# Minibinder substitutions against outer-membrane lipoprotein carrier protein

The target is outer-membrane lipoprotein carrier protein: MNFRLRRFLATTTLAVACAAAGSAWAGARDDLKTFTSGLKGLDGQFSQQVFDSRGKVKESTSGRVALSAPRLFRWEYVRPHEQLIVADGKKVWMYEPDLEQATVREQGKEEQNSPLTALINPALLEQQYDLSEEAAQRDGLQWLSLSPKRDTEASFQYAALGFNAQGLAKMEITDAVGQRTVISFSGWKRNPGFAAGTFSFTPPKGTDVIGN

The starting minibinder is: MRRSRRERKEARKELMERMEEVVREFRRDNPNDSGRLLYDSLYVIFRLEFPDYDYRRMVHLIHFLIDKSRRR

Predicted starting complex, target first:
Amino acid sequence: MNFRLRRFLATTTLAVACAAAGSAWAGARDDLKTFTSGLKGLDGQFSQQVFDSRGKVKESTSGRVALSAPRLFRWEYVRPHEQLIVADGKKVWMYEPDLEQATVREQGKEEQNSPLTALINPALLEQQYDLSEEAAQRDGLQWLSLSPKRDTEASFQYAALGFNAQGLAKMEITDAVGQRTVISFSGWKRNPGFAAGTFSFTPPKGTDVIGN
Amino acid sequence: MRRSRRERKEARKELMERMEEVVREFRRDNPNDSGRLLYDSLYVIFRLEFPDYDYRRMVHLIHFLIDKSRRR
Repeated sequence: MNFRLRRFLATTTLAVACAAAGSAWAGARDDLKTFTSGLKGLDGQFSQQVFDSRGKVKESTSGRVALSAPRLFRWEYVRPHEQLIVADGKKVWMYEPDLEQATVREQGKEEQNSPLTALINPALLEQQYDLSEEAAQRDGLQWLSLSPKRDTEASFQYAALGFNAQGLAKMEITDAVGQRTVISFSGWKRNPGFAAGTFSFTPPKGTDVIGN
Repeated sequence: MRRSRRERKEARKELMERMEEVVREFRRDNPNDSGRLLYDSLYVIFRLEFPDYDYRRMVHLIHFLIDKSRRR
């Protein structure tokens, strides 16, 4: 009966009791990142309301929006008047069929000055704007406030992006004369198949084309 | 009330001529204004002078005119 030296190695167990805290959300900044992650294209509907300083609705419009990264977009305003704004990667067209007129300009500066930056190019958003998460929900949404940096050519003093579980639900804009514009989005389709010509514009015959 | 298509086109032409004049005068008087300051200043001027002009067209036209004025 030969007992050789026994090693007393106590196995110290005790890993941490795991409350797996799942990921903690940091708020609307994470909502934006989640909404735009892996996004190559986006198609949806919008409604737009402009409010005066007393909160009365001054203007109401609606239509469809399509985006294709990095630089393509189509804004199709249907009500009350038809209007089309198309960026084809080189030019931006605005077409007003009831006036048989189109204006055309070089594309480039619009990407830096448009709320569309938040939808298709979030890295540029941080280059152009100071971002701040709002501490409280409002309208059942999580909000990200945007203040244009001094060098940014923007049509607004500040904006806010409101997110829900379906993604970007609202965009609020306050302009230099105190008008508020609220854009509500619905029916988002991520990475859709776009028909040929969705992001191009050829003026119909008889259209008065201004610019190059 | 509704204008005829011809009357609306003429009014649009007069609007564009007036807006171009305003941009030239502002740029002449404020040659160092660019970027956001230039756009914001013109936006205020045009919203005050043309309060009933369609908002979306106004935004596009200001950008169009700024771009046009840089090509001189």

All structures and effects on binding here are computer predictions, not measurements.

## Helix 2 and its surroundings

The first variant makes binder substitutions R36K and Y43F. R36 grazes the target loop around R150, and Y43 hydrogen-bonds to target D175. The pair is predicted to be tolerated, with no gain, so the starting design stays. K36 still skims the loop and F43 rests against D175, suggesting that the tyrosine hydroxyl is dispensable.

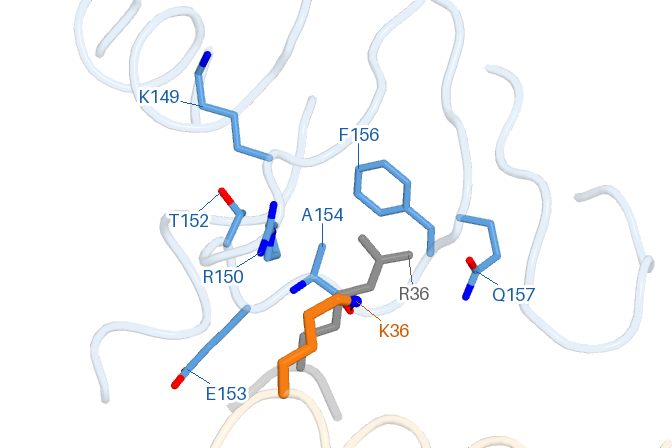
R36K near target R150, T152 and E153, with the old side chain gray, the new one orange and target residues blue. Each close-up shows one of several predicted models, with close polar atoms joined by dashes; the description keeps to bonds found in a majority of the models.

Next come R12H in helix 1 and Y39L in helix 2. R12 brushes target E96, Q101 and T103, while Y39 lies against target S155. The variant ranks about level and is set aside. H12 meets target L99 and hydrogen-bonds to Q101, and L39 contacts target E153, apparently an even trade.

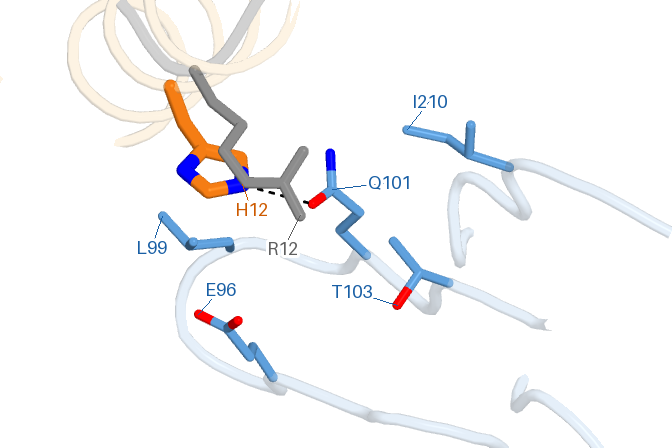
R12H beside target E96, L99 and Q101.

Y43N replaces the tyrosine at target D175, while H63R replaces a helix 3 histidine lying against target R105. This ranks far higher and becomes the best design so far. R63 keeps the R105 contact and hydrogen-bonds to target N113 and the E153 backbone. N43 makes only glancing contact, but binder R47 gains a salt bridge to D175. Arginine's reach and the room freed at 43 may both help, though neither is tested alone.

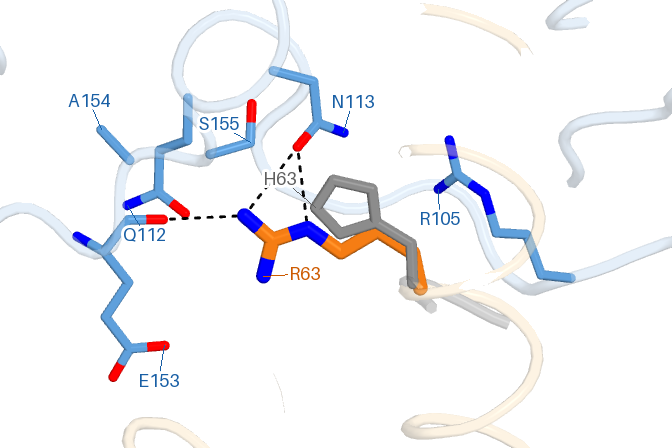
H63R among target R105, N113 and E153.

## Helix 1 and the edges of the interface

With N43 and R63 in place, K9M is paired with P51S. K9 forms a salt bridge with target E100, and P51, in the loop before helix 3, grazes target K58. The combination is predicted to be severely damaging. S51 gains a backbone hydrogen bond to K58, but methionine cannot form the salt bridge, and binder R5 and R8 lose their bonds to target D98. Helix 1 probably loosens from this acidic patch, although losing the rigid proline could also matter.

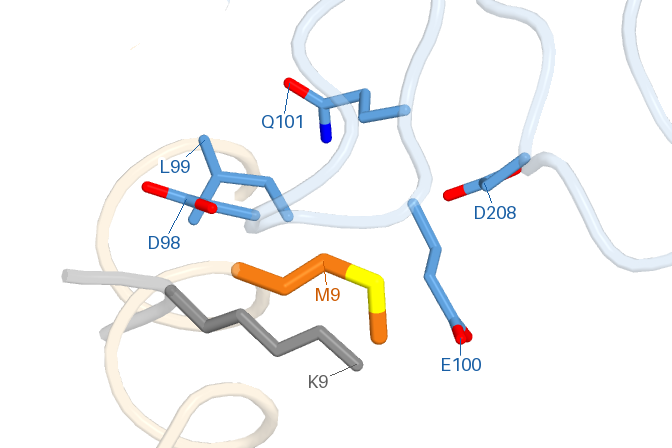
K9M near target D98, L99 and E100.

P51N changes that proline again, alongside F64I, which replaces a helix 3 ring resting on target R105, I210 and G211. Predicted binding is essentially unchanged, and neither is kept. N51 hydrogen-bonds to target K58, and I64 settles against target T103, V104 and R105. K9's salt bridge disappears here too, so that loss alone seems unlikely to explain the previous result.

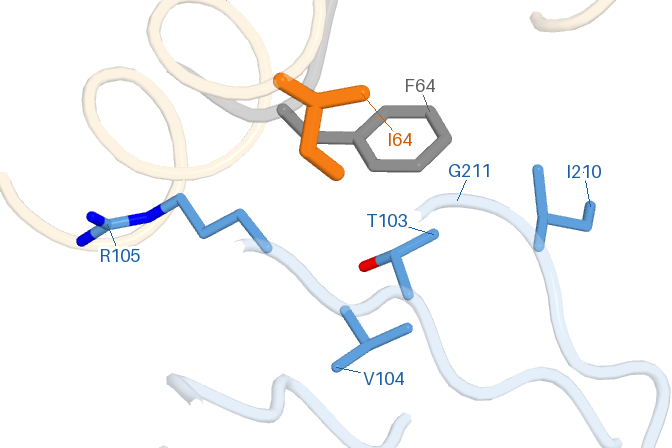
F64I with target T103, R105 and I210.

## Helix 3 and its neighbors

N43W enlarges a residue only lightly touching the target near D175. It comes with R57N, replacing an arginine that pairs with target E59, hydrogen-bonds to Q83 and lies across Y77 and M94. The variant ranks lower. W43 adds packing against target S155, D175 and A176, while N57 keeps Q83 and M94 but loses E59 and Y77. Shortening 57 or crowding 43 could be responsible.

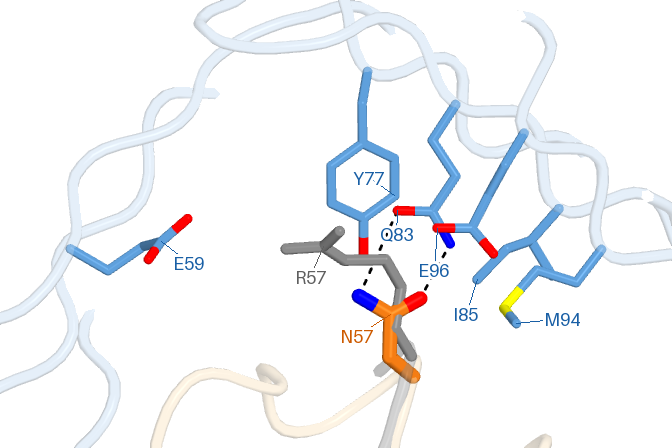
R57N among target E59, Y77, Q83 and M94.

R63I and D67E come next. R63 hydrogen-bonds to target N113 and E153, and D67 to the backbone of target E106. Together they are expected to reduce affinity. E67 retains its bond, still near a like charge, while I63 contacts target R105 and E110 without hydrogen bonding. The lost polar contacts at 63 are a plausible cause.

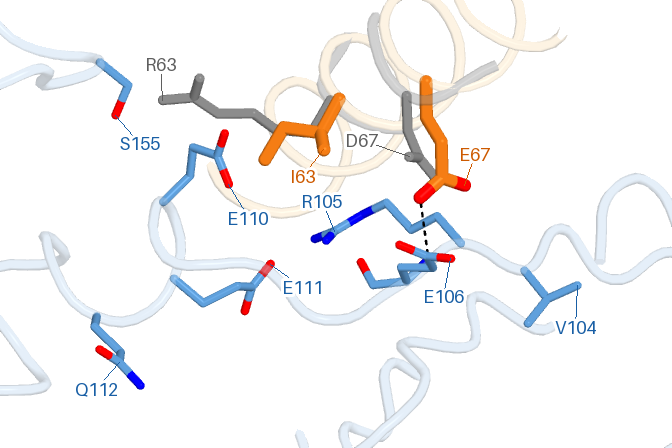
R63I and D67E near target R105, E106 and E110.

R63I is then combined with L61H, at a leucine nestled against target M94. This ranks far worse than the best design so far. I63 again lacks arginine's bonds, H61 only skims M94, and binder D54 loses its hydrogen bonds to target Q48 and Y77. The steeper fall suggests that a polar ring suits the greasy methionine poorly.

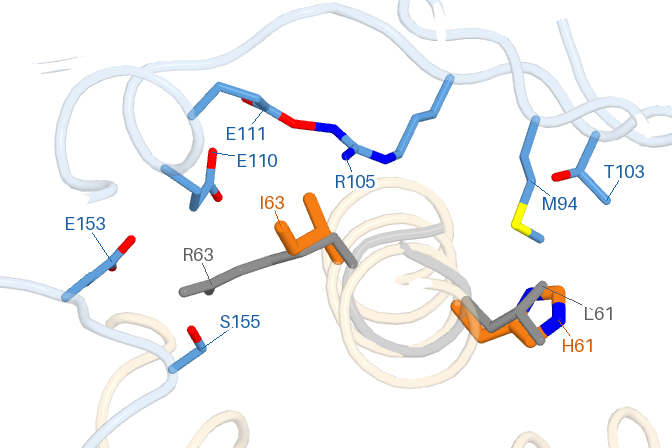
R63I and L61H with target M94, R105 and E110.

R63T and D67H revisit the residues bonded to target N113, E153 and E106. The change is predicted to be damaging, and the binder shifts position. H67 hydrogen-bonds to E153, but T63 makes only faint contact, and binder R47 loses target D175. Each replacement of R63 accompanies a decline, consistent with a preference for a long, positive side chain.

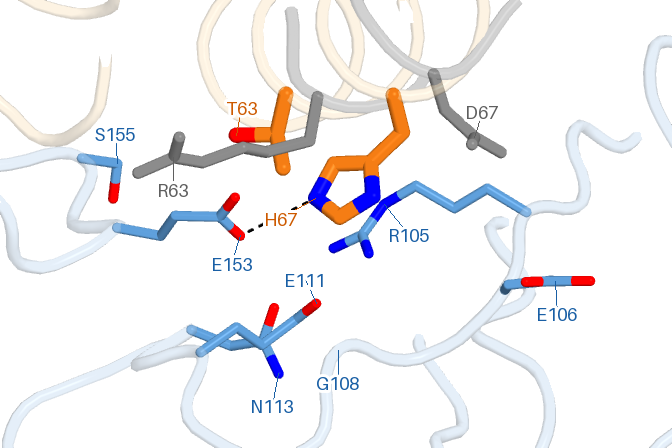
R63T and D67H near target R105, E106 and E153.

E20R alters a helix 1 residue with no lasting target contact, and R57K alters the arginine spanning target E59, Y77, Q83 and M94. The pair is expected to enhance affinity, and both are carried forward in the new best design so far. K57 keeps Y77, Q83 and M94 but gives up the E59 salt bridge, while R20 stays clear of the target. The contacts do not explain the gain. A slimmer side chain at 57, or extra positive charge toward a partly acidic site, might contribute.

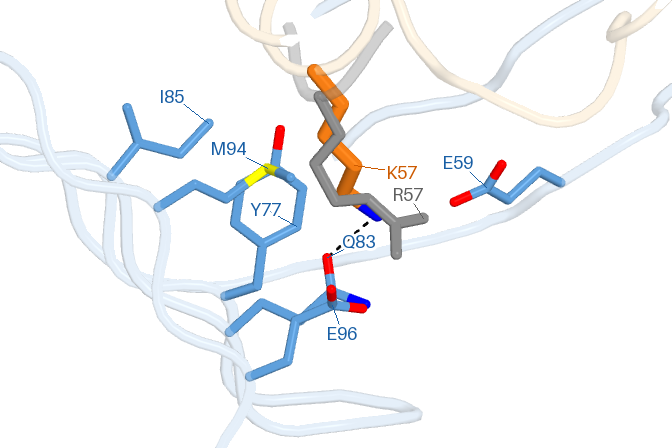
R57K among target E59, Y77, Q83 and M94.

## The start of helix 3 and the preceding loop

Y55R replaces a tyrosine that hydrogen-bonds to target S155 and leans on I173, while K57R restores arginine by target Y77, Q83 and M94. The variant ranks much lower. R55 keeps both partners, and R57 pairs with target E96 but leaves Y77. Reverting 57 may cost something, and a charge probably suits hydrophobic I173 less well than a ring.

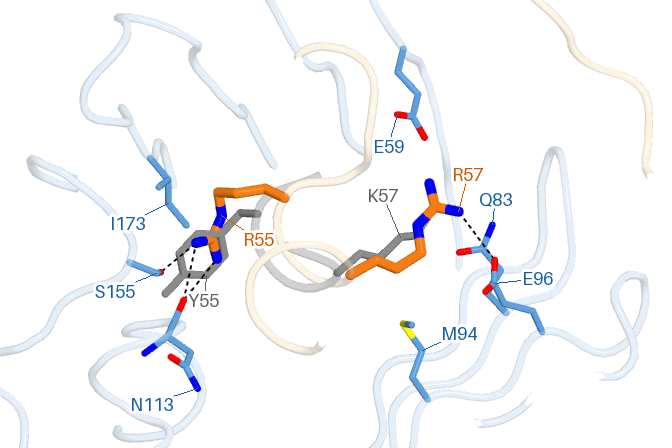
Y55R and K57R with target S155, I173, M94 and E96.

Y55N changes the same tyrosine at target S155 and I173, together with V23I, a helix 1 position away from the target. This is predicted to be highly damaging. I23 makes no lasting contact, and the short N55 loses both partners, merely brushing target T181. Losing the ring is the likelier cause, though I23 could disturb the binder's own fold.

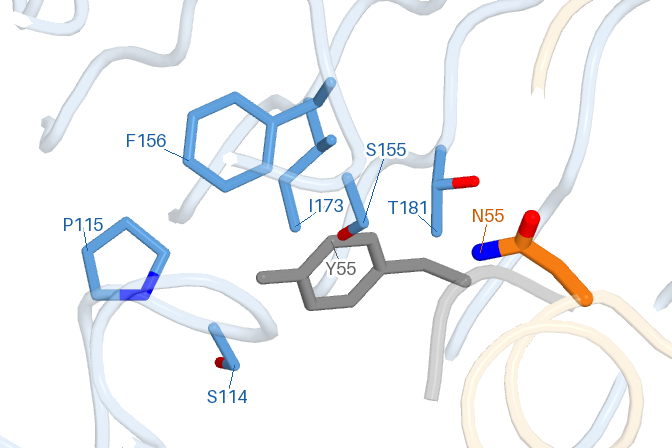
Y55N near target S155, I173 and T181.

R36K returns, now with R56D. In this background R36 hydrogen-bonds to the backbone of target K149 and T152, while R56 bonds to target Q48 and Y77 and rests on W75. The variant ranks worse. K36 contacts target D151 instead, and D56 hydrogen-bonds to W75, so both arginines' original bonds are gone. R36K was tolerated earlier, but it had no such bonds to lose then, so either substitution may be costly.

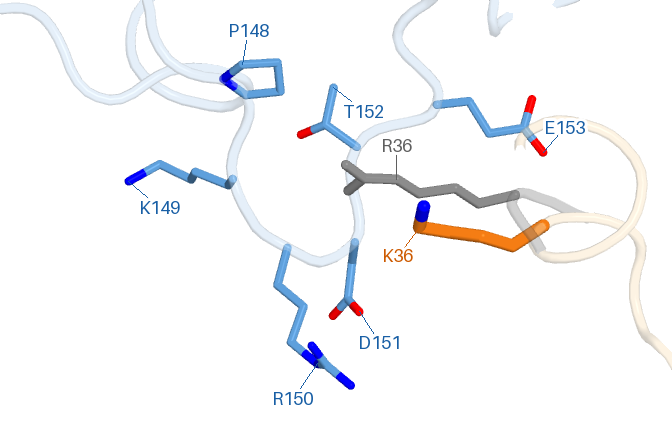
R36K beside target K149, D151 and T152.

R56P also removes the arginine at target Q48, W75 and Y77, and V59N replaces a valine that grazes target R105, E111 and S155. Affinity is expected to fall sharply. P56 retains only Y77, N59 has no lasting contact, and binder D54 and K57 both lose Y77. Proline cannot donate hydrogen bonds and may reshape the start of the helix.

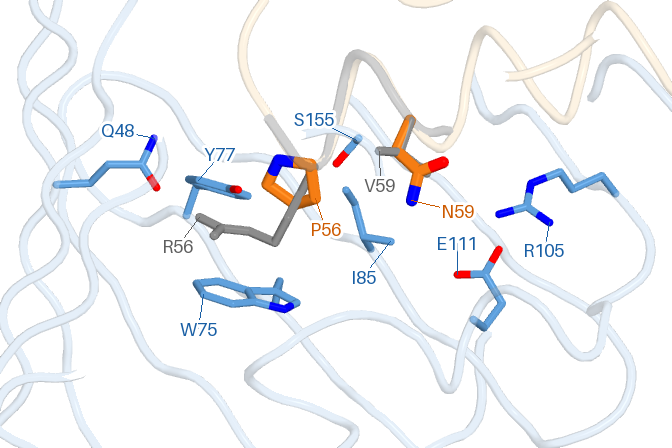
R56P and V59N with target Q48, W75, Y77 and R105.

In R12K with D54N, the original R12 pairs with target E96 and hydrogen-bonds to Q101. D54 bonds to target Q48 and Y77, despite the like charge of nearby E59. The variant ranks far lower. K12 keeps the salt bridge but loses Q101, and N54 turns to E59, abandoning Q48 and Y77. Aspartate's hydrogen bonds may be worth more than relieving the repulsion, although K12 could share the blame.

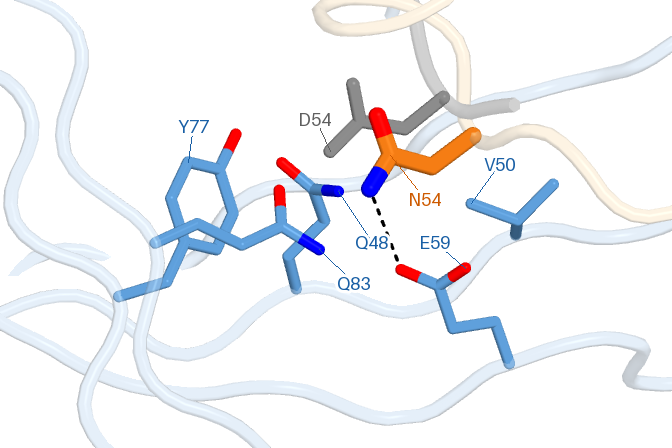
D54N among target Q48, E59 and Y77.

## The whole interface

The best design overall carries E20R, Y43N, R57K and H63R. It ranks far above the start, with a confidently predicted interface.

Its sequence is: MRRSRRERKEARKELMERMREVVREFRRDNPNDSGRLLYDSLNVIFRLEFPDYDYRKMVHLIRFLIDKSRRR

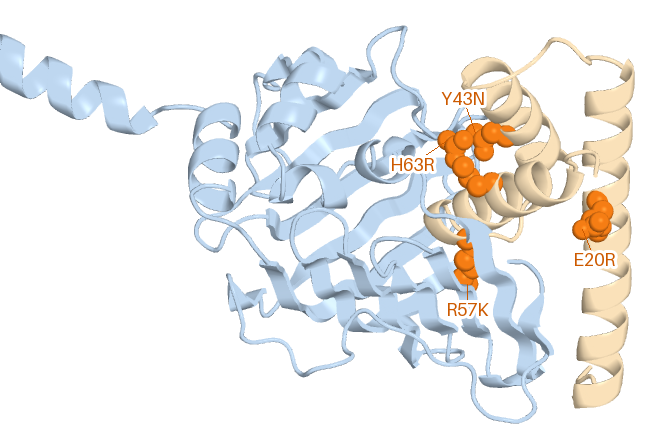
The final complex, with the target pale blue, the binder pale orange and side chains that differ from the start as orange spheres.

The predictions favor an interface centered on binder helix 3 and the preceding loop, though paired substitutions leave individual contributions uncertain. They favor aspartate at 54 and arginine at 56 for target Q48 and Y77, tyrosine at 55 for S155 and I173, and lysine at 57 with leucine at 61 against M94. Binder H60, never varied, contacts the target strands around M94 and T103. Position 63 appears to want arginine, which ends up paired with target E110, while 64 accepts phenylalanine or isoleucine.

Around that core, binder R5, R8, K9 and R12 complement target E96, D98 and E100, and binder R47 pairs with target D175 beside the small N43. The predictions argue against short or uncharged residues at 63, losing the ring at 55, histidine at 61, proline or aspartate at 56, and neutralizing D54 merely because it sits near another acid.